Scientist: The site on this target, a DUF1492 domain-containing protein, mixes exposed hydrocarbon with many charged side chains, mostly acidic. How does an 85-residue minibinder cover the greasy parts without stranding charges away from water?

The target sequence is MRPKDYLSQVRHIDNEIDSKIKLLEDLRARAMSIGSLEVKDKVQSSGGLDFSDWMDRYVDLQKEVTDKVDELIDLKQRIISQIDRMENPLYRLILVSRYLRDMRLGEIAARYNYNYGYIKNAHGNALLEFKEKNPEVFHD

The starting binder is SVRERLARHLRDFASFSPDELPGQAERNARRLQIMFDPNKPRIPDAGLRAAVERFFEEIAAFLESPEDPERLIERAREVADLAAR

Computed backbone of the complex, before any changes:
């Protein structure tokens, strides 16, 4: 696994959580619609889900979101510790900004008054030091 | 434990810089509410539950009128410290 792929997991998990939350919100709205129906007719059509089935799916999805947010926090804390092993303070700043704060390299350069080409090159070197300082993650 | 998890997640919220928070607050508020809904018996300590409820009220106010993000960050840190005791 390349250092860039490892560090990019933060953004990927963030996006996965957001997708699951959208599903959870849709499922909640459907469950509320089912729960508000008058039950004079006790037979649902064969294609419908009852309220109990929708609540079970909601609870399962809520747990998935919770577990994924826990995973994200654990990964971020691990990455912070791994970045702290690095000796170059500019490299640490770049990796925190890029992968924990989701800043693009152009934004990093502008915010900290660096030339973009310099930051682009420093980012590549930062990934190399990250790999060097964290050999247990990168088995080559 | 619930207290340990809550402290960790609130500290993560508090790790945003004031400049980042307006773009991050809604996303992270949704996540916190899903995990730590104060209207469910997930937080057994009544004092801590009340602090979390107040924090969610402060987030809601911030989302309507994003002012003083540093205050919201400090509030998250205060509740995280309470959870960790």
């Amino acid at each position: 696994m390349r250092p860039k792929d490892y560090l990019s997991q933060v953004r990927h998990i963030d996006n996965e959580i957001d997708s699951k939350i959208k599903l959870l919100e849709d499922l909640r709205a459907r469950a509320m619609s089912i729960g508000s129906l008058e039950v004079k007719d006790k037979v649902q059509s064969s294609g419908g889900l009852d309220f109990s089935d929708w609540m079970d799916r909601y609870v399962d999805l809520q747990k998935e979101v919770t577990d994924k947010v826990d995973e994200l926090i654990d990964l971020k804390q691990r990455i912070i510790s791994q970045i702290d092993r690095m000796e170059n303070p500019l490299y640490r700043l770049i990796l925190v900004s890029r992968y924990l704060r989701d800043m693009r390299l152009g934004e990093i350069a502008a915010r900290y008054n660096y030339n973009y080409g310099y930051i682009k090159n420093a980012h590549g070197n930062a990934l190399l030091e990250f790999k060097e300082k964290n050999p247990e993650v990168f088995h080559d | 434990s619930v207290r340990e998890r809550l402290a960790r997640h609130l500290r993560d919220f508090a790790s945003f810089s004031p400049d980042e928070l307006p773009g991050q607050a809604e996303r992270n508020a949704r996540r916190l509410q899903i995990m730590f809904d104060p209207n469910k018996p997930r937080i057994p300590d009544a004092g801590l539950r009340a602090a979390v409820e107040r924090f969610f009220e402060e987030i809601a106010a911030f989302l309507e009128s994003p002012e003083d993000p540093e205050r919201l960050i400090e509030r998250a840190r205060e509740v995280a410290d309470l959870a960790a005791r």

Colleague: The structures and outcomes here are all model predictions, so experiments might disagree. Each mutant is compared with the reference, the best binder up to that point.

Scientist: On the binder's first helix, Arg5 forms a salt bridge with target Asp70. On its second, Met35 lies against target Thr66 and Val69. With R5A+M35Q, would predicted binding suffer?

Colleague: Yes, badly, and no reliable bound arrangement emerges. Losing a charge pair and making a greasy contact polar could both contribute.

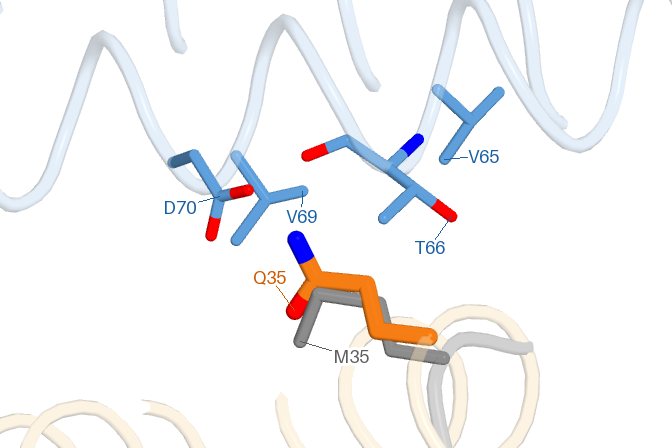
M35Q, overlaid on the earlier pose near Thr66 and Val69, with the old side chain gray, the new one orange and target residues blue. Throughout, dashed lines are the polar contacts of just the one model drawn; the text counts only contacts that most of the models share.

Scientist: Binder Asp12 touches target Ile73 and pairs with Lys76. Does D12H improve predicted binding?

Colleague: Yes, and it becomes the reference. His12 keeps the Ile73 contact without the salt bridge, and binder Arg31 gains target Ile21. A largely neutral ring probably suits isoleucine, and this acidic face, better than a carboxylate.

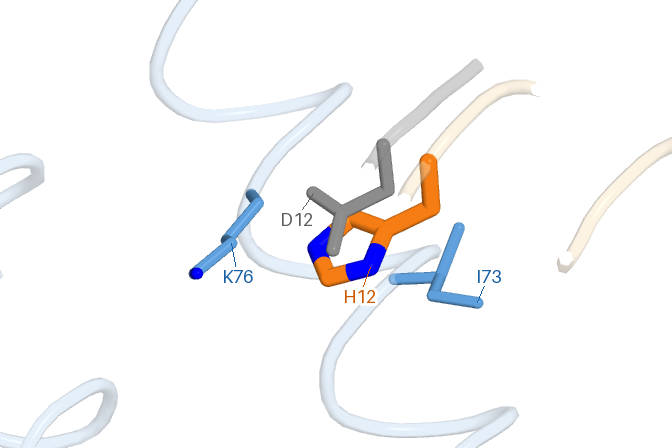
D12H beside target Ile73 and Lys76.

Scientist: Besides His12 on target Ile73, there is Arg31 on the second helix. It pairs with target Asp14 and Asp18, hydrogen-bonds to the Asp14 backbone, and touches Ile17, Ile21 and Val69. Does computed binding rise after H12S+R31Y?

Colleague: No, it falls steeply, leaving no dependable pose. Tyrosine cannot supply arginine's charge, and serine offers little packing surface, so either may be responsible.

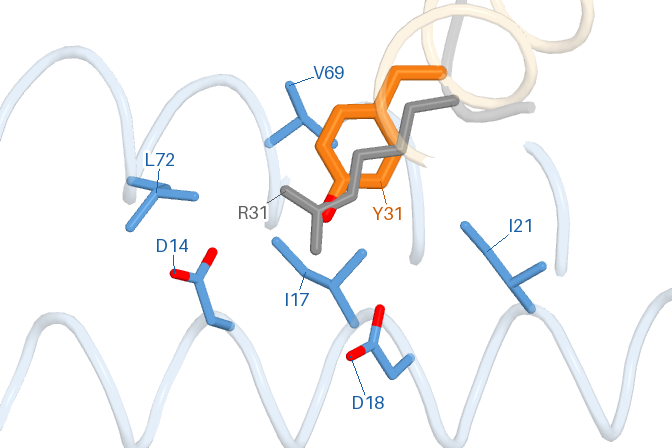
R31Y among target Asp14, Ile17, Asp18, Ile21 and Val69.

Scientist: Lys40, in a binder loop, only grazes target Tyr58 and Gln62. What does K40H do?

Colleague: It leaves predicted binding about unchanged, so the reference stays. His40 just brushes Gln62, suggesting a peripheral position.

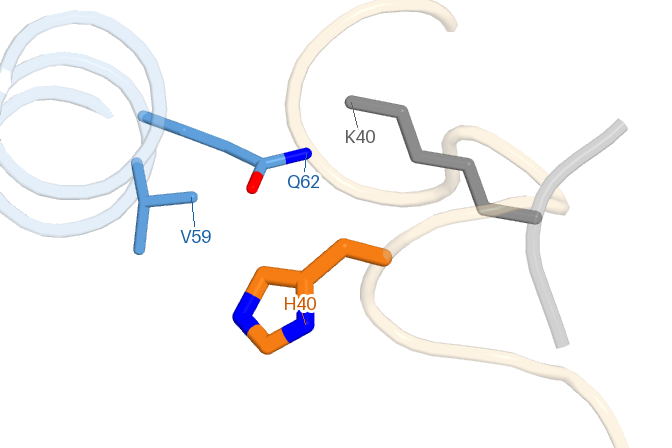
K40H near target Val59 and Gln62, with the old binder overlaid on the new pose.

Scientist: On the second helix, Ala29 has no lasting target contact. Ile34 sits against target Ile21, Leu24, Gln62 and Val65, and its backbone hydrogen-bonds to Gln62. Should I prioritize A29G+I34V?

Colleague: Yes, predicted binding rises, and both replacements carry forward. Val34 keeps all those contacts and Gly29 makes none. The smaller side chain may fit more comfortably, but the contacts don't explain the gain or apportion it.

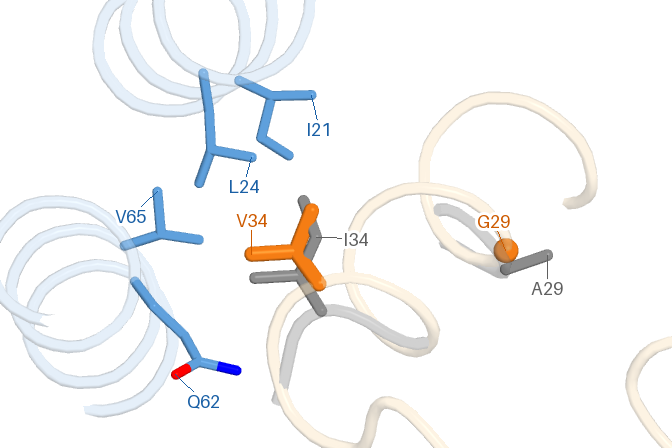
I34V and A29G, with target Ile21, Leu24, Gln62 and Val65.

Scientist: Binder loop residue Arg42 skims target Gln62. Would R42E hurt?

Colleague: No, modelled binding holds steady, and the reference stands. Glu42 has no stable contact, and Val34 loses target Ile21. The charge is probably too far out to matter.

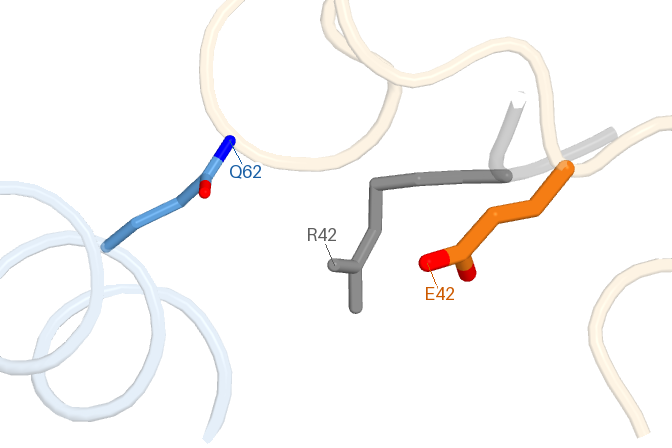
R42E near target Gln62.

Scientist: On the first helix, Arg8 pairs with target Asp70 and Asp74, while His9 hydrogen-bonds to Asp70 and touches Val69. Both touch Ile73. Val34 occupies the target's Ile21 and Leu24 patch. Does R8H+H9L+V34Q improve things?

Colleague: No, predicted binding is far worse. His8 reaches target Gln77 and Leu9 still packs, but neither bonds to Asp70. Gln34 hydrogen-bonds to target Arg28 and loses Gln62 and Val65. Binder Asp19 also loses its bridge to target Arg111. An amide on a greasy patch and the lost acid partners are both plausible costs.

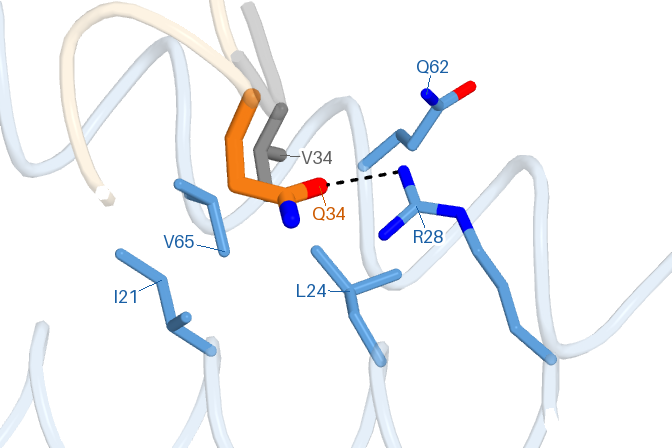
V34Q with target Ile21, Leu24, Arg28, Gln62 and Val65.

Scientist: Take Arg8 alone, with its two salt bridges and its contact with target Ile73. Does computed binding rise after R8T?

Colleague: No, it stays flat, and the reference keeps arginine. Thr8 retains only Ile73, while His9 gains packing against target Asp70. Those bridges seem dispensable, perhaps because water competes well for exposed charges.

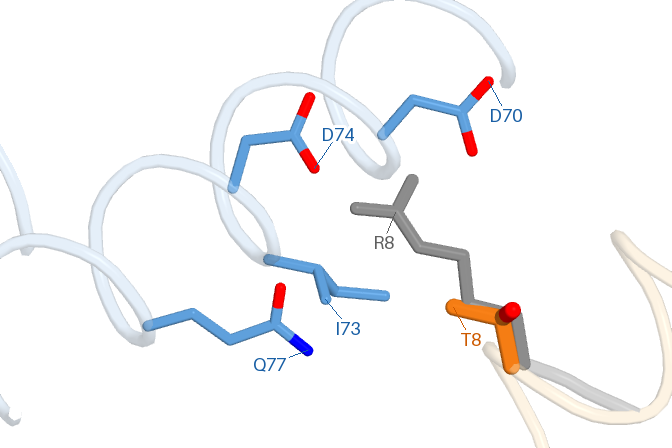
R8T near target Asp70, Ile73, Asp74 and Gln77.

Scientist: His9 bonds to target Asp70, and Arg27, on the second helix, pairs with target Asp14 and Asp18. Explain what H9R+R27H does.

Colleague: It severely impairs predicted binding. Arg9 bridges to Asp70 and bonds to the target's Thr66 backbone, but His27 scarcely reaches Asp18, and Met35 loses target Val69. I suspect the missing bridges at position 27, though this pair cannot establish that.

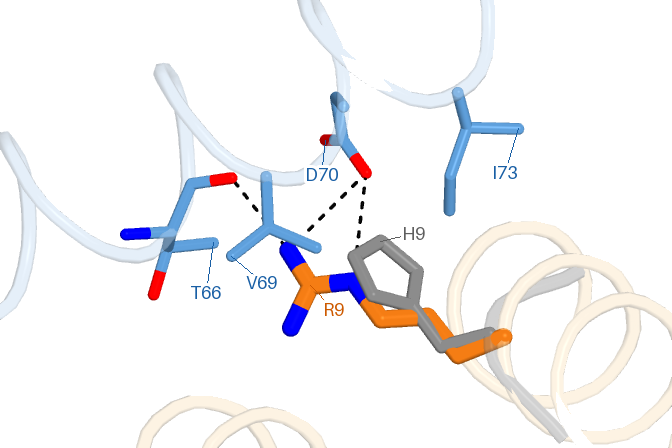
H9R with target Thr66, Val69, Asp70 and Ile73.

Scientist: Met35 covers target Thr66 and Val69, Lys40 skims the target around Tyr58, and Glu53 on the third helix has no steady partner. Is M35F+K40E+E53A worth prioritizing?

Colleague: Not particularly. Predicted binding is similar, so the reference stays. Phe35 holds only Thr66, and the other two make no lasting contact. Position 35 apparently tolerates another hydrophobic shape.

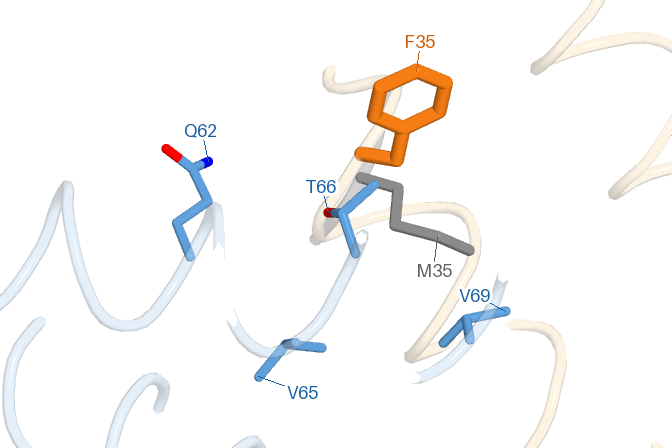
M35F near target Gln62, Val65, Thr66 and Val69.

Scientist: Pro38 and Asn39 end the second helix, and Ala80 is on the fourth. None consistently touches the target. Would binding suffer with P38A+N39Y+A80G?

Colleague: No, it is predicted to improve, giving a new reference. Ala38 meets target Gln62 and Tyr39 lies on Thr66, while Gly80 stays clear. Arg5 trades target Thr66 for a bridge to Asp67, and His12 gains Lys76, though Val34 loses its backbone bond and Met35 loses Val69. Extending the packed surface probably helps, but no single replacement can be credited.

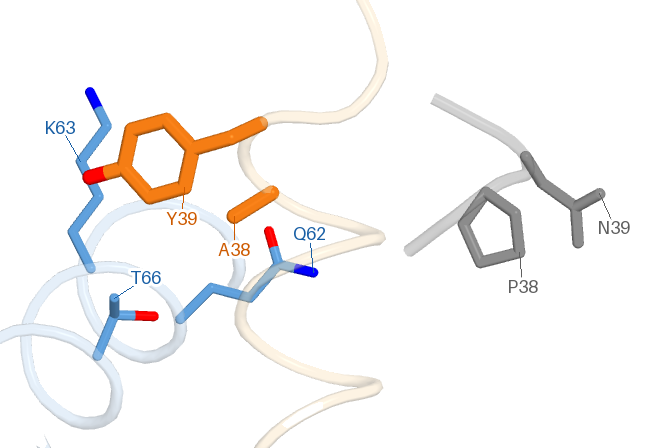
N39Y and P38A near target Gln62, Lys63 and Thr66, with the old binder overlaid on the new pose.

Scientist: Arg8 still spans target Asp70, Ile73 and Asp74. Does R8I improve predicted binding?

Colleague: No, it's roughly neutral and isn't kept. Like threonine, Ile8 touches only Ile73, again suggesting that this charge is optional.

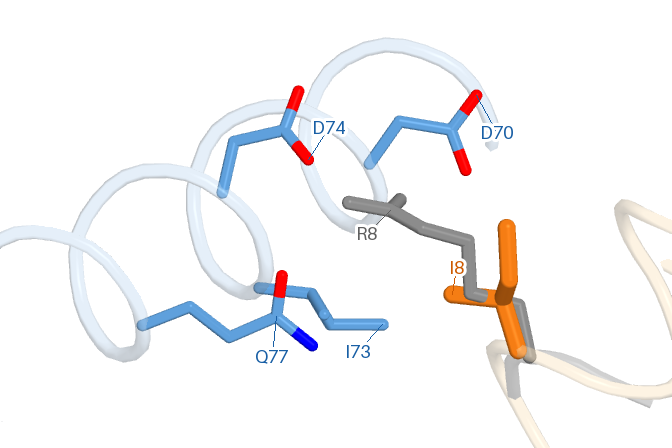
R8I near target Asp70, Ile73, Asp74 and Gln77.

Scientist: Ser1, at the binder's tip, has no steady contact. His9 touches target Val69 and bonds to Asp70. Does computed binding rise after S1R+H9R?

Colleague: No, it stays level, as does the reference. Arg1 finds no partner. Arg9 keeps Val69, bridges to Asp70 and bonds to the target's Thr66 backbone. Arginine looks acceptable here, which points toward R27H in the earlier loss, although the background differs.

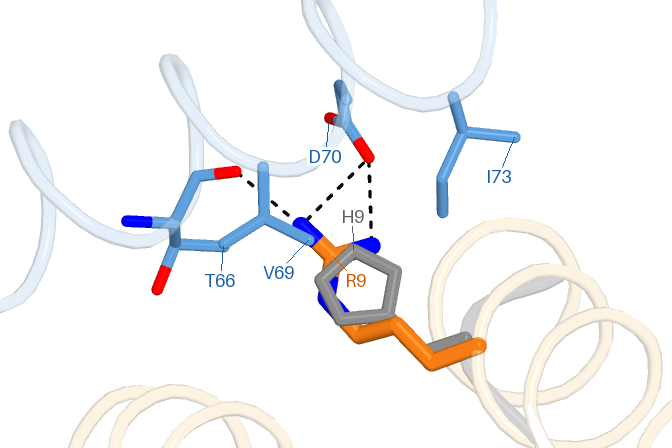
H9R beside target Thr66, Val69, Asp70 and Ile73.

Scientist: Loop residue Phe16 grazes target Lys76, and Arg31 contacts both the target's Asp14 and Asp18 and the neighboring hydrocarbon. What does F16S+R31H do?

Colleague: It impairs predicted binding. Ser16 has no stable contact. His31 keeps target Ile17 and Val69 but loses Ile21, both bridges and the backbone bond. His12 also loses target Lys76, and binder Arg30 its bridge to target Glu25. Histidine probably lacks the reach and charge needed, though F16S may contribute.

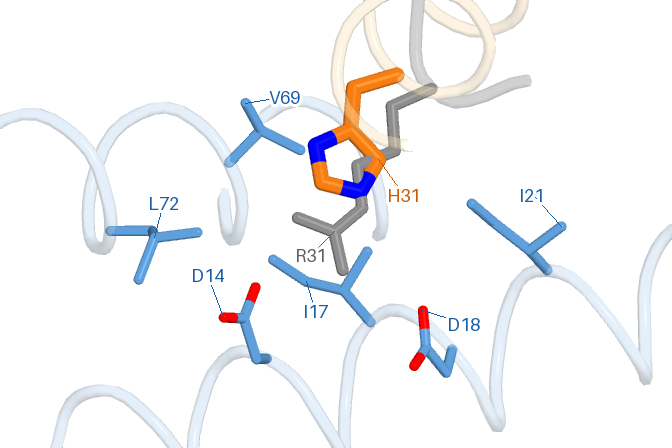
R31H among target Asp14, Ile17, Asp18, Ile21 and Val69.

Scientist: Arg5 now pairs with target Asp67 and Asp70. In the loop, Phe16 and Ser17 lightly touch target Lys76 and Arg101, respectively. Should I prioritize R5V+F16M+S17P?

Colleague: No, predicted binding falls. Pro17 settles against Arg101, but Val5 hardly reaches Asp70, and Met16 and His12 both lose Lys76. The lost bridges are a likely cost, with the altered loop another possibility.

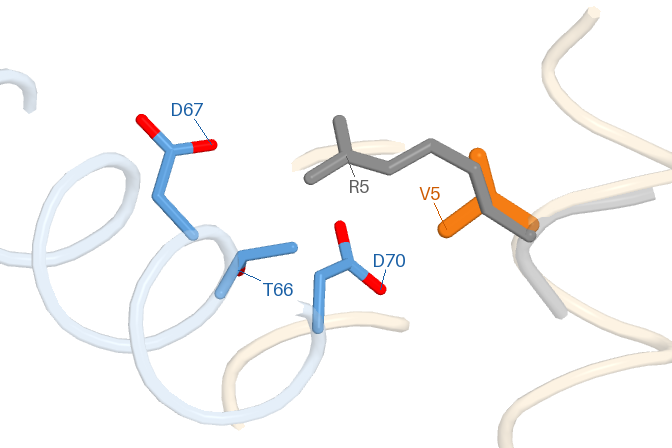
R5V near target Thr66, Asp67 and Asp70.

Scientist: Arg5 has those same bridges, His12 rests on target Ile73 and Lys76, and Asp37 on the second helix brushes target Gln62. Would R5Y+H12F+D37E hurt?

Colleague: Yes, modelled binding suffers. Tyr5 touches target Thr66 and hydrogen-bonds to Asp70, Phe12 keeps both partners, and Glu37 gains bonds to target Arg28 and Tyr58. These additions may not make up for losing the positive charge at position 5.

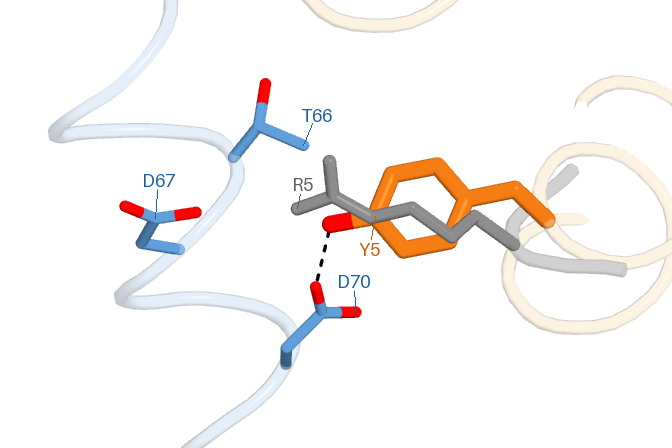
R5Y near target Thr66, Asp67 and Asp70.

Scientist: His9 contacts target Val69 and Asp70, Phe16 skims target Lys76, and Glu20 on the second helix pairs with target Arg101. Does H9P+F16R+E20T improve predicted binding?

Colleague: No, it is much worse. Pro9 only grazes target Ile73, Arg16 puts a positive charge near Lys76, and Thr20 scarcely meets Arg101. Proline may also distort the first helix, so there are several possible causes.

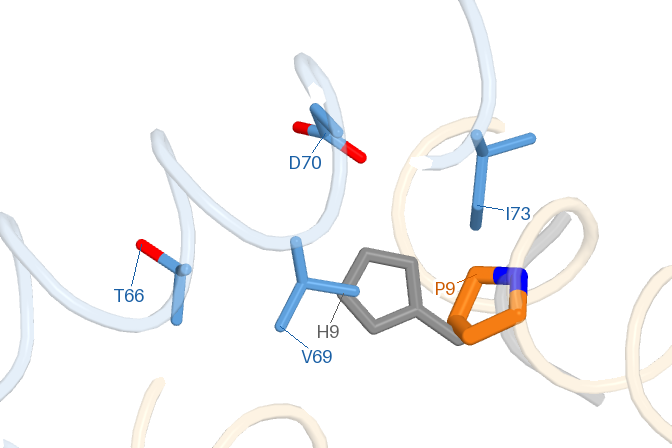
H9P with target Thr66, Val69, Asp70 and Ile73.

Scientist: Glu20 pairs with target Arg101, and Arg27 with target Asp14 and Asp18. Does computed binding rise after E20K+R27E?

Colleague: No, it falls. Lys20 sits near target Arg111 and Glu27 faces the two aspartates, so attraction probably gives way to repulsion at both places.

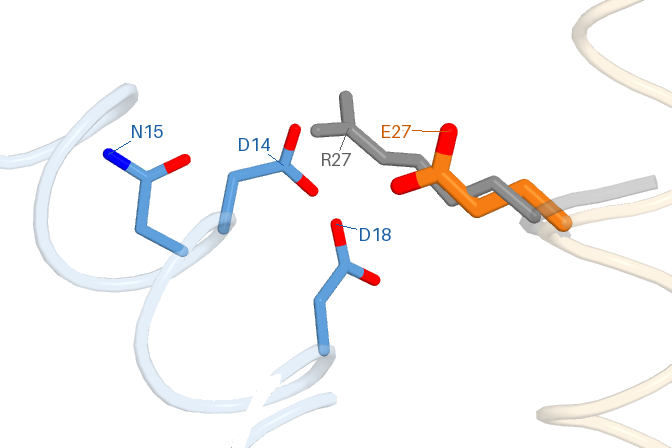
R27E near target Asp14, Asn15 and Asp18.

Scientist: Which binder comes out best overall?

Colleague: The one carrying D12H+A29G+I34V+P38A+N39Y+A80G. It is predicted to bind far better than the start, with a confidently modelled interface.

Its sequence is SVRERLARHLRHFASFSPDELPGQAERNGRRLQVMFDAYKPRIPDAGLRAAVERFFEEIAAFLESPEDPERLIERAREVGDLAAR

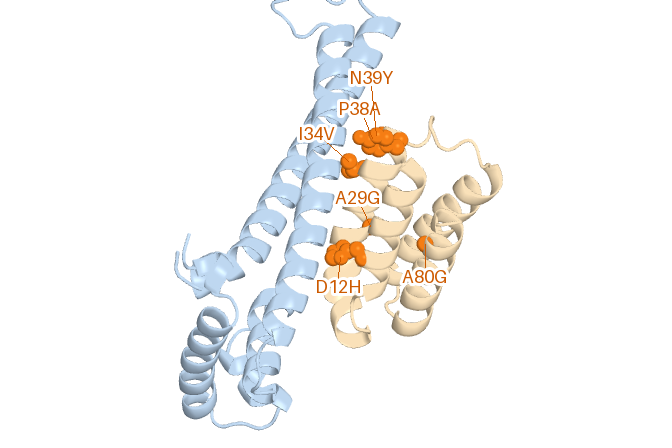
The final complex, with the target pale blue, the binder pale orange and side chains that differ from the start as orange spheres.

Scientist: So what does this target want from a binder?

Colleague: The predictions favor long, positive side chains facing its acids: Arg27 and Arg31 toward target Asp14 and Asp18, and Arg5 toward Asp67 and Asp70. Arginine seems especially apt at 31, where its stem also covers hydrocarbon. The target's Arg101 and Arg111 are met by binder Glu20 and Asp19.

For packing, they favor histidine over aspartate at 12 against target Ile73, a compact hydrophobe at 34 against Ile21, Leu24 and Val65, and methionine or phenylalanine at 35. Ala38 and Tyr39 extend the surface over target Gln62 and Thr66. Position 9 accepts histidine or arginine as a partner for Asp70, while 8, 40 and 42 are permissive.

They disfavor removing the arginines at 5, 27 or 31, facing like charges, proline inside the first helix, and glutamine at 34 or 35. Those warnings come from combined replacements, so each individual cost remains an inference.